# Nanobody edits against a Desulfurococcaceae ThiamineS protein

Target, the ThiamineS protein: MIYIKVGLLKITVVFLGRASEFSQKSIITVELPENATLYDLLKKLGETVNPRIFTKFLEGQFVFVTYVNDTPTISLTTPLRDGDRVSLITPEMGG

Starting nanobody (both chains are numbered sequentially): QVQLQESGGGLVQPGGSLRLSCAASGRTSNPLQNSWFRQAPGKEREFVATALVEIDKPFYADSVQGRFTVSRDNAKNTVYLQMNSLKPEDTAVYYCAILIAHSPTHLRRYWGQGTQVTVSS

Backbone model:
Amino acid sequence: MIYIKVGLLKITVVFLGRASEFSQKSIITVELPENATLYDLLKKLGETVNPRIFTKFLEGQFVFVTYVNDTPTISLTTPLRDGDRVSLITPEMGG
Amino acid sequence: QVQLQESGGGLVQPGGSLRLSCAASGRTSNPLQNSWFRQAPGKEREFVATALVEIDKPFYADSVQGRFTVSRDNAKNTVYLQMNSLKPEDTAVYYCAILIAHSPTHLRRYWGQGTQVTVSS
Repeated sequence: MIYIKVGLLKITVVFLGRASEFSQKSIITVELPENATLYDLLKKLGETVNPRIFTKFLEGQFVFVTYVNDTPTISLTTPLRDGDRVSLITPEMGG
Repeated sequence: QVQLQESGGGLVQPGGSLRLSCAASGRTSNPLQNSWFRQAPGKEREFVATALVEIDKPFYADSVQGRFTVSRDNAKNTVYLQMNSLKPEDTAVYYCAILIAHSPTHLRRYWGQGTQVTVSS
């Protein structure tokens, strides 16, 4: 039975390539509620770091390749765990 | 190896409605998002709407919020844009786009050829 939710995940976010232009830093720490997903992380980055991170993702103007720890990950519903490291990479221009 | 074909454009009076369709064919096995953009003559292409495949929450540009609705028919591999309460400012060529994951690290965006929407009295 859950009445008060206090748990927080601490996620390390690494911005690589041109993705670092959105954050002004290459590595940051973000706090998220328990059960947060990759989607929730992207939304949080837009709210707290740079709105363009989330809007560019939504608009599809930039394509990010995402790694959760060492695993390339595309599912937005991927659950995150405390201490996870998420890398966002802007790939080379495709056709 | 992904082809997009828009349809449903046309001429309509202000206040009218149109429904655009975008049919995807080819190697479309792992779509991530479908988007609509538009471009009026002499202007830059601008974002209109996005449907995410995994997240049931579409997103809209402020200028169309509340008037346009994006939706998907997974069985037909088709995305739609329902446009209501159309204004002359909505006149543009409308393009659909799809983001496909060919592998977890090889994501590609594909564009359609566009369909004209003209709103005028």

All structures and effects on binding are computed, not measured.

## Round 1: Q33W and I55S

Binder Gln33 in CDR1 hydrogen-bonds to the backbone of target Phe57, while Ile55 in CDR2 rests against target Tyr39 and Leu76. Replacing both is predicted to impair binding severely, and the starting design remains the template. No reliable complex emerges. Tryptophan may crowd a polar site and serine offers little hydrophobic surface, but their effects cannot be separated.

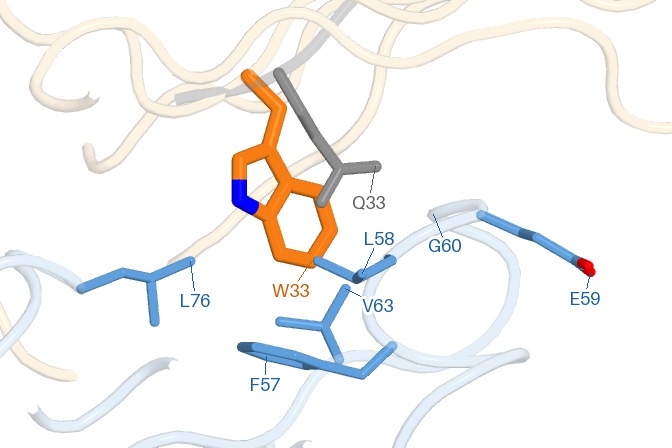
Q33W near target Phe57 and Leu58, with the old side chain gray, the new one orange and target residues blue. The close-ups each come from a single predicted structure, whose polar contacts are dashed; the text goes by what most predictions agree on, which may be fewer bonds.

## Round 2: N30M and R109A

Binder Asn30 in CDR1 grazes target Ile74, and Arg109 in CDR3 lies against target Gly60, hydrogen-bonding to its backbone. Predicted affinity falls, so the pair is dropped. Neither new residue holds a consistent contact, and the lost backbone bond is a plausible cause.

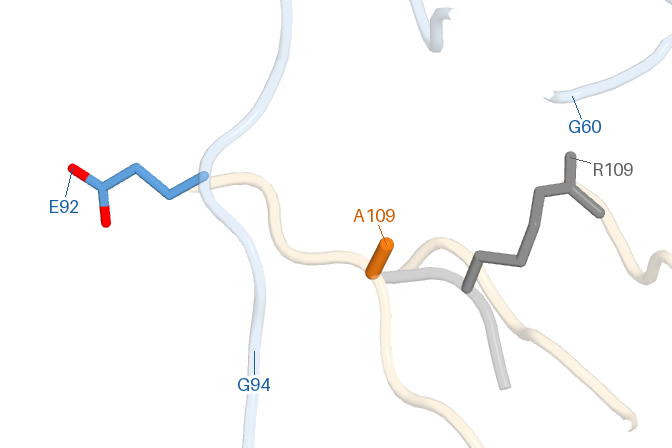
R109A with target Gly60, Glu92 and Gly94.

## Round 3: E54M and P104Y

In CDR2, binder Glu54 hydrogen-bonds to target Ser75 and the Leu76 backbone; in CDR3, Pro104 sits on target Pro72. The variant scores far below the template and is discarded. Its binding mode is uncertain. Methionine cannot replace the carboxylate's hydrogen bonds, and tyrosine may also disturb a loop shaped by proline.

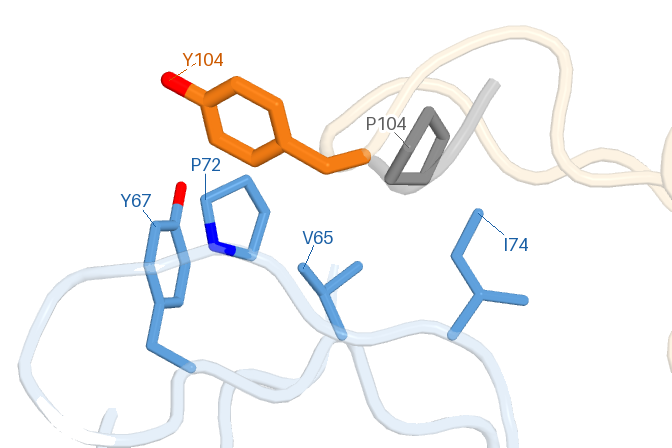
P104Y near target Val65, Tyr67 and Pro72.

## Round 4: E54Y, I55V and R109S

Binder Glu54 engages target Ser75 and Leu76, Ile55 covers target Tyr39 and Leu76, and Arg109 bonds to target Gly60. Predicted affinity decreases sharply, and the template stands. The complex cannot be modelled reliably, perhaps because the carboxylate disappears while the other side chains lose reach.

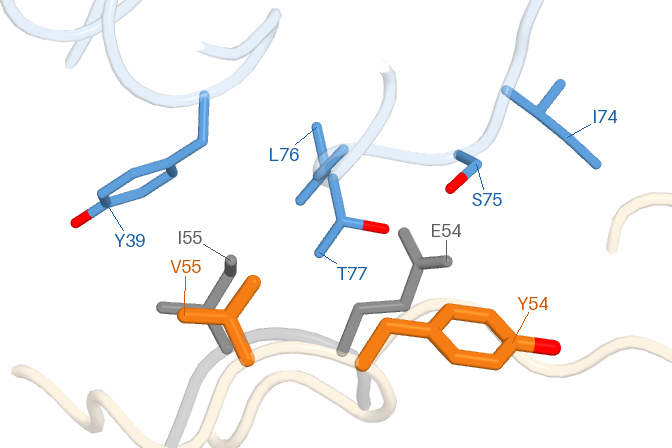
E54Y and I55V laid onto the earlier pose, near target Tyr39, Ser75 and Leu76.

## Round 5: S29D and I55L

Binder Ser29 in CDR1 has no lasting contact, whereas Ile55 touches target Tyr39 and Leu76. The pair is predicted to improve binding and enters the template. Asp29 stays off the interface, and Leu55 keeps the same partners. Nearby, binder Glu54 gains a hydrogen bond to target Thr77 and binder Lys57 meets target Tyr39, although binder Leu99 loosens from target Val63. Leucine's different branching may seat CDR2 better, but neither edit is tested alone.

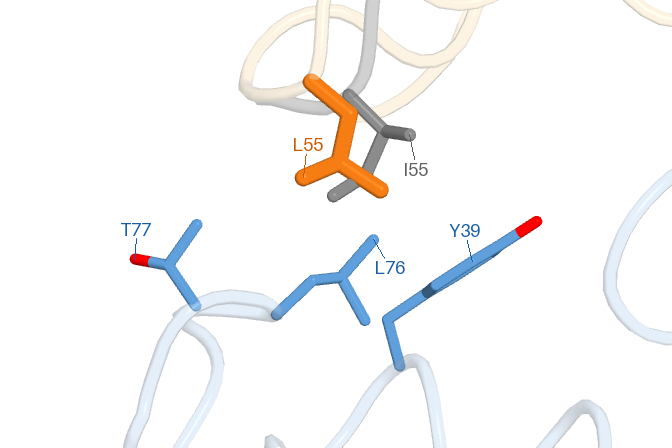
I55L with target Tyr39, Leu76 and Thr77.

## Round 6: L52V, L55S and F59M

These binder CDR2 residues share target Tyr39; Leu52 also touches target Phe57 and Leu76, Leu55 target Leu76, and Phe59 target Phe54 and Leu58. A large fall in predicted affinity rules the variant out. No dependable pose is found, probably because smaller or more flexible side chains cover this hydrophobic patch poorly.

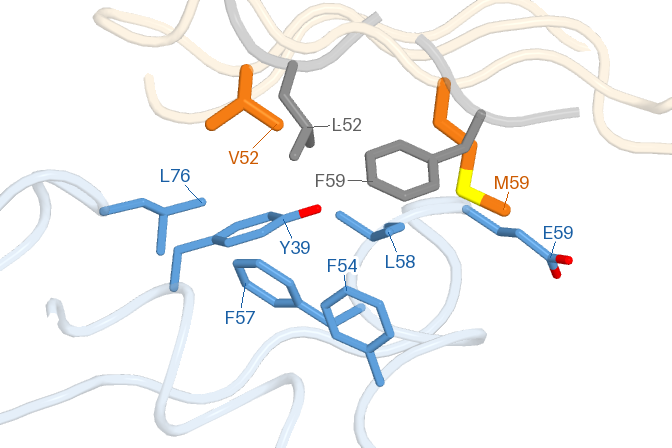
F59M and L52V near target Tyr39, Phe54, Phe57 and Leu58.

## Round 7: A101Y

Binder Ala101 in CDR3 only brushes target Ile74. Tyrosine here scores below the template and is not kept. The ring does settle against Ile74, but binder Thr105 loses target Pro72, suggesting that the added bulk shifts the loop.

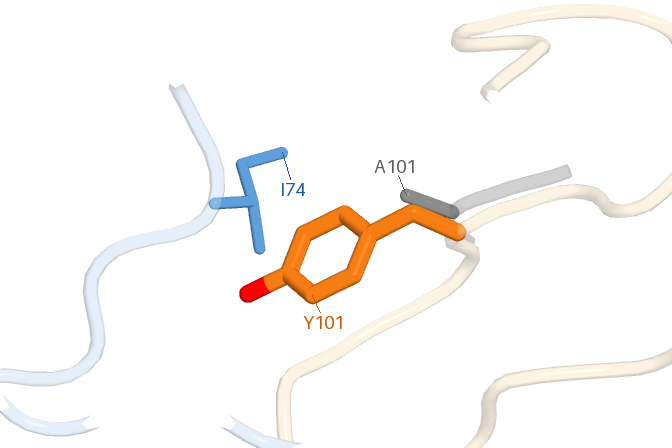
A101Y beside target Ile74.

## Round 8: L32F, Q33M and S35Y

In binder CDR1, Leu32 touches target Ile74, Gln33 bonds to the target Phe57 backbone, and Ser35 skims target Leu58. Predicted affinity decreases, leaving the template unchanged. Phe32 reaches target Phe57 and Leu76, Met33 target Phe57 and Leu58, and Tyr35 target Glu59 and Gly60. However, binder positions 33 and 109 lose their hydrogen bonds to the target backbone, which the new packing apparently cannot offset.

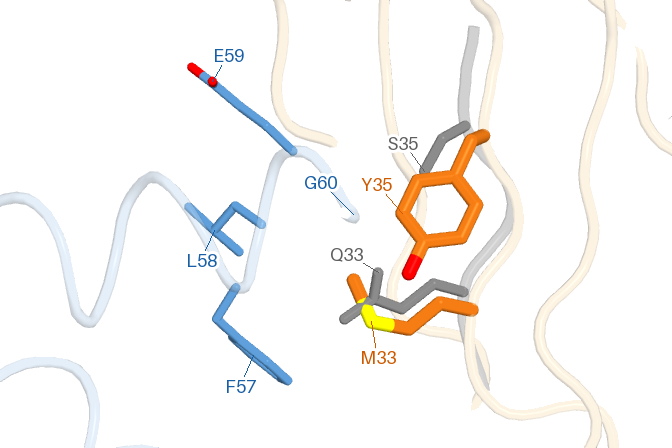
Q33M and S35Y along target Phe57, Leu58, Glu59 and Gly60.

## Round 9: L55V, K57M and R109Y

Binder Leu55 contacts target Tyr39 and Leu76, Lys57 also contacts Tyr39, and Arg109 now bonds to the target Glu59 backbone. The variant is rejected, scoring far below the template. Val55 and Met57 retain their partners, but Tyr109 lies on target Gly60 without the hydrogen bond, and binder Glu54 loses target Thr77. Weaker polar anchoring at both sites may explain the drop.

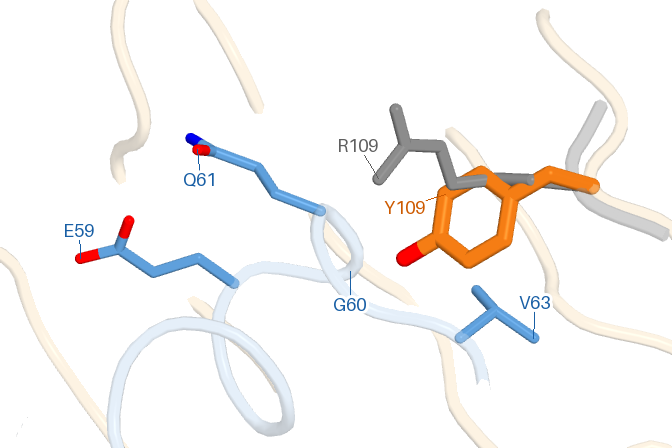
R109Y near target Glu59, Gly60 and Val63.

## Round 10: L32V and L99N

Binder Leu32 leans on target Ile74, and Leu99 in CDR3 lightly touches target Val63. The edits are predicted to impair binding and are set aside. Val32 loses Ile74, Asn99 only grazes target Gly60 and Val63, and binder Glu54 lets go of target Thr77. Shorter or polar side chains seem ill suited to these nonpolar partners.

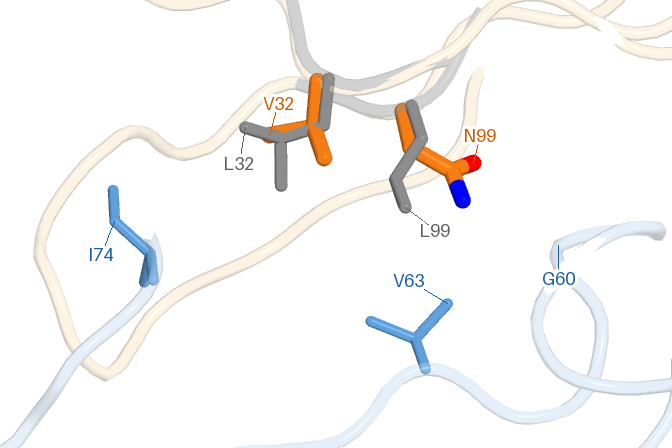
L99N and L32V with target Gly60, Val63 and Ile74.

## Round 11: R109Q

Binder Arg109 hydrogen-bonds to the backbone of target Glu59. With glutamine, predicted affinity rises, and this design becomes the template. Gln109 preserves the bond and also fits against target Gly60, while binder Gln33 gains a bond to the target Leu58 backbone. The site appears to need a flexible hydrogen-bond donor of sufficient reach, with no requirement for positive charge.

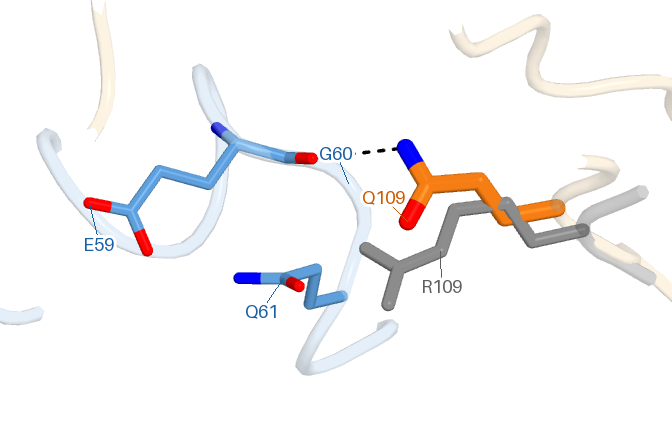
R109Q beside target Glu59, Gly60 and Gln61.

## Round 12: K57E and R108F

Binder Lys57 lies along target Tyr39, and Arg108 in CDR3 has no stable partner. Predicted affinity falls, and neither edit is adopted. Glu57 still touches Tyr39, while Phe108 just reaches target Gly94. Binder Leu52 trades target Phe57 for Leu58 and Leu76, and binder Glu54 loses its bond to the target Thr77 backbone. These shifts do not clearly implicate either edit.

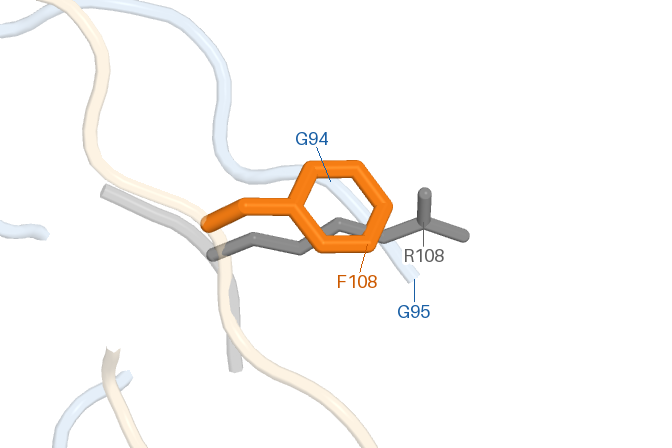
R108F near target Gly94 and Gly95.

## Round 13: T105I, L107P and R108F

In binder CDR3, Thr105 touches target Val65 and Pro72, Leu107 touches target Val63, and Arg108 is unengaged. Predicted affinity is essentially unchanged, so the template stays. Pro107 contacts target Val63, Ile89 and Pro91 and forms a main-chain hydrogen bond with target Glu92, against which Phe108 rests. Ile105 keeps only Pro72. Losses elsewhere, including binder Glu54's bond to the target Thr77 backbone, may cancel the gains.

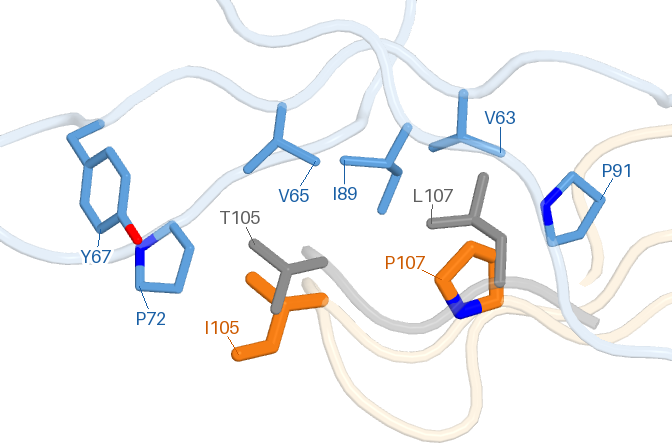
L107P and T105I near target Val63, Pro72, Ile89 and Pro91, with the old binder laid onto the new pose.

## Round 14: E54I

Binder Glu54 hydrogen-bonds to target Ser75 and Thr77 and to the backbone of Leu76 and Thr77. This single edit is predicted to impair binding greatly and is discarded. No credible complex remains. Isoleucine cannot accept hydrogen bonds, and the result, in line with the methionine and tyrosine variants, points to the carboxylate as an anchor.

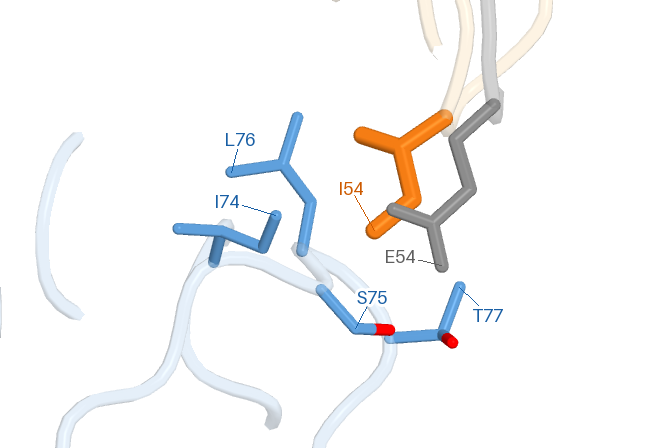
E54I laid onto the earlier pose, beside target Ser75, Leu76 and Thr77.

## Round 15: A101W

Binder Ala101 makes marginal contact with target Ile74. Tryptophan scores below the template, so alanine stays. Trp101 covers Ile74, but binder Leu52 loses target Tyr39 and binder Glu54 loosens its hold on target Leu76 and Thr77. As with tyrosine, a large ring seems to gain local contact at the expense of the wider fit.

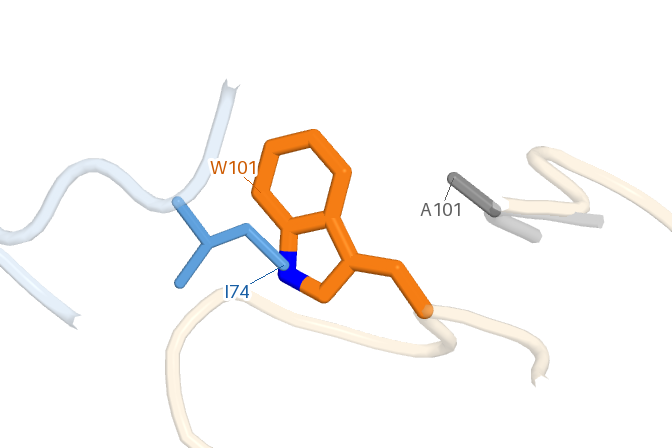
A101W against target Ile74.

## Round 16: P58E, L107P and R108F

Binder Pro58 in CDR2 and Arg108 lack persistent contacts, while Leu107 touches target Val63. Predicted affinity increases, and all three edits join the template. Pro107 nestles against target Val63, Ile89 and Pro91, with a main-chain bond to target Glu92, and Phe108 covers target Glu92 and Gly94. Glu58 stays off the interface, and binder Leu52 and Phe59 lose target Tyr39. Proline may hold CDR3 in shape to pair with the target's tail. Round 13 carries the same CDR3 pair without a net gain, however, so retaining Thr105 or adding Glu58 may also matter.

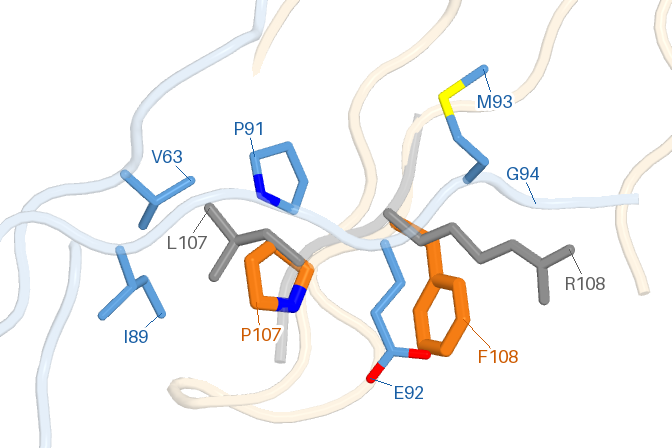
L107P and R108F near target Val63, Ile89, Pro91 and Glu92, with the old binder laid onto the new pose.

## Round 17: S35G, L52I and L55Y

Binder Ser35 is in faint contact with target Leu58, Leu52 touches target Phe57, and Leu55 spans target Tyr39 and Leu76. Predicted affinity falls steeply, and the template is retained. The model gives no trustworthy pose. Tyrosine may be too large for position 55, though the other edits could contribute.

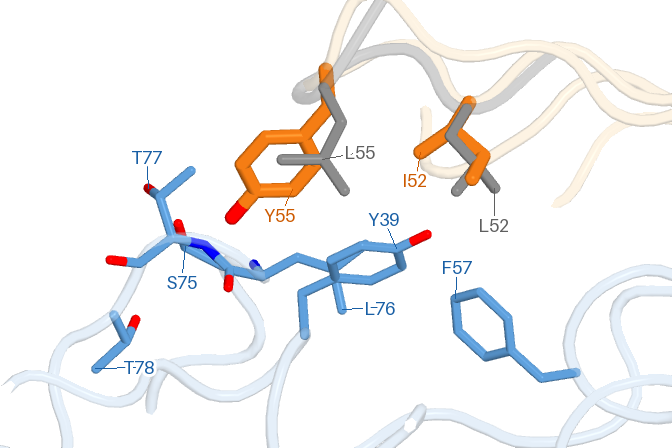
L55Y and L52I laid onto the earlier pose, near target Tyr39, Phe57 and Leu76.

## Round 18: L55I, P107K and Y110W

Binder Leu55 meets target Tyr39 and Leu76, Pro107 engages target Val63, Ile89, Pro91 and Glu92, and Tyr110 in CDR3 touches target Gly94. The combination is predicted to impair binding and is not carried forward. Ile55 keeps its partners. Lys107 retains Val63, reaches target Ile74 and bonds to the target Phe64 backbone, but gives up Ile89, Pro91 and Glu92, while Trp110 loses Gly94. Release of the target's tail is a likely cause.

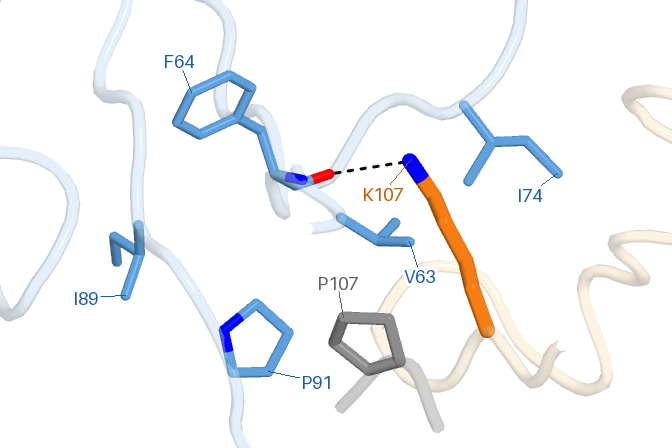
P107K with target Val63, Phe64, Ile74, Ile89 and Pro91.

## The resulting design

The best design is the template from round 16, carrying S29D, I55L, P58E, L107P, R108F and R109Q. Its interface is modelled with confidence, and its predicted affinity is far above that of the starting nanobody.

Final sequence: QVQLQESGGGLVQPGGSLRLSCAASGRTDNPLQNSWFRQAPGKEREFVATALVELDKEFYADSVQGRFTVSRDNAKNTVYLQMNSLKPEDTAVYYCAILIAHSPTHPFQYWGQGTQVTVSS

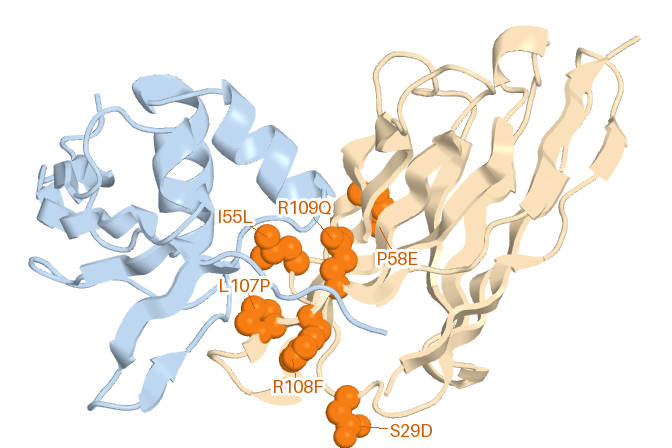
The whole final complex, with the target pale blue, the binder pale orange and side chains that differ from the start as orange spheres.

## What the predictions favor

The clearest preference is for glutamate at binder position 54, hydrogen-bonded to the target's Ser75–Thr77 loop. Beside it, the predictions favor hydrophobic cover of the target's helical face and Leu76, supplied by binder Leu52, Leu55 and Phe59, with framework Phe37 and Phe47 against target Glu59. Leucine fares best at position 55; serine, valine and tyrosine appear only in much poorer multi-edit variants.

The exposed backbone of target Phe57, Leu58 and Glu59 suits polar partners, here binder Gln33, Thr50 and Gln109. In CDR3, Pro104 and Thr105 rest on target Pro72, and the favored arrangement has a compact proline at 107 and an aromatic residue at 108. Binder residues 107 to 111 then follow the target's Pro91–Gly94 tail, with main-chain hydrogen bonds from Pro107 and Gln109.

The predictions argue against replacing the carboxylate at binder position 54, placing large rings at 101, shrinking the hydrophobic CDR2 residues, or trading backbone hydrogen bonds at 33 and 109 for extra packing.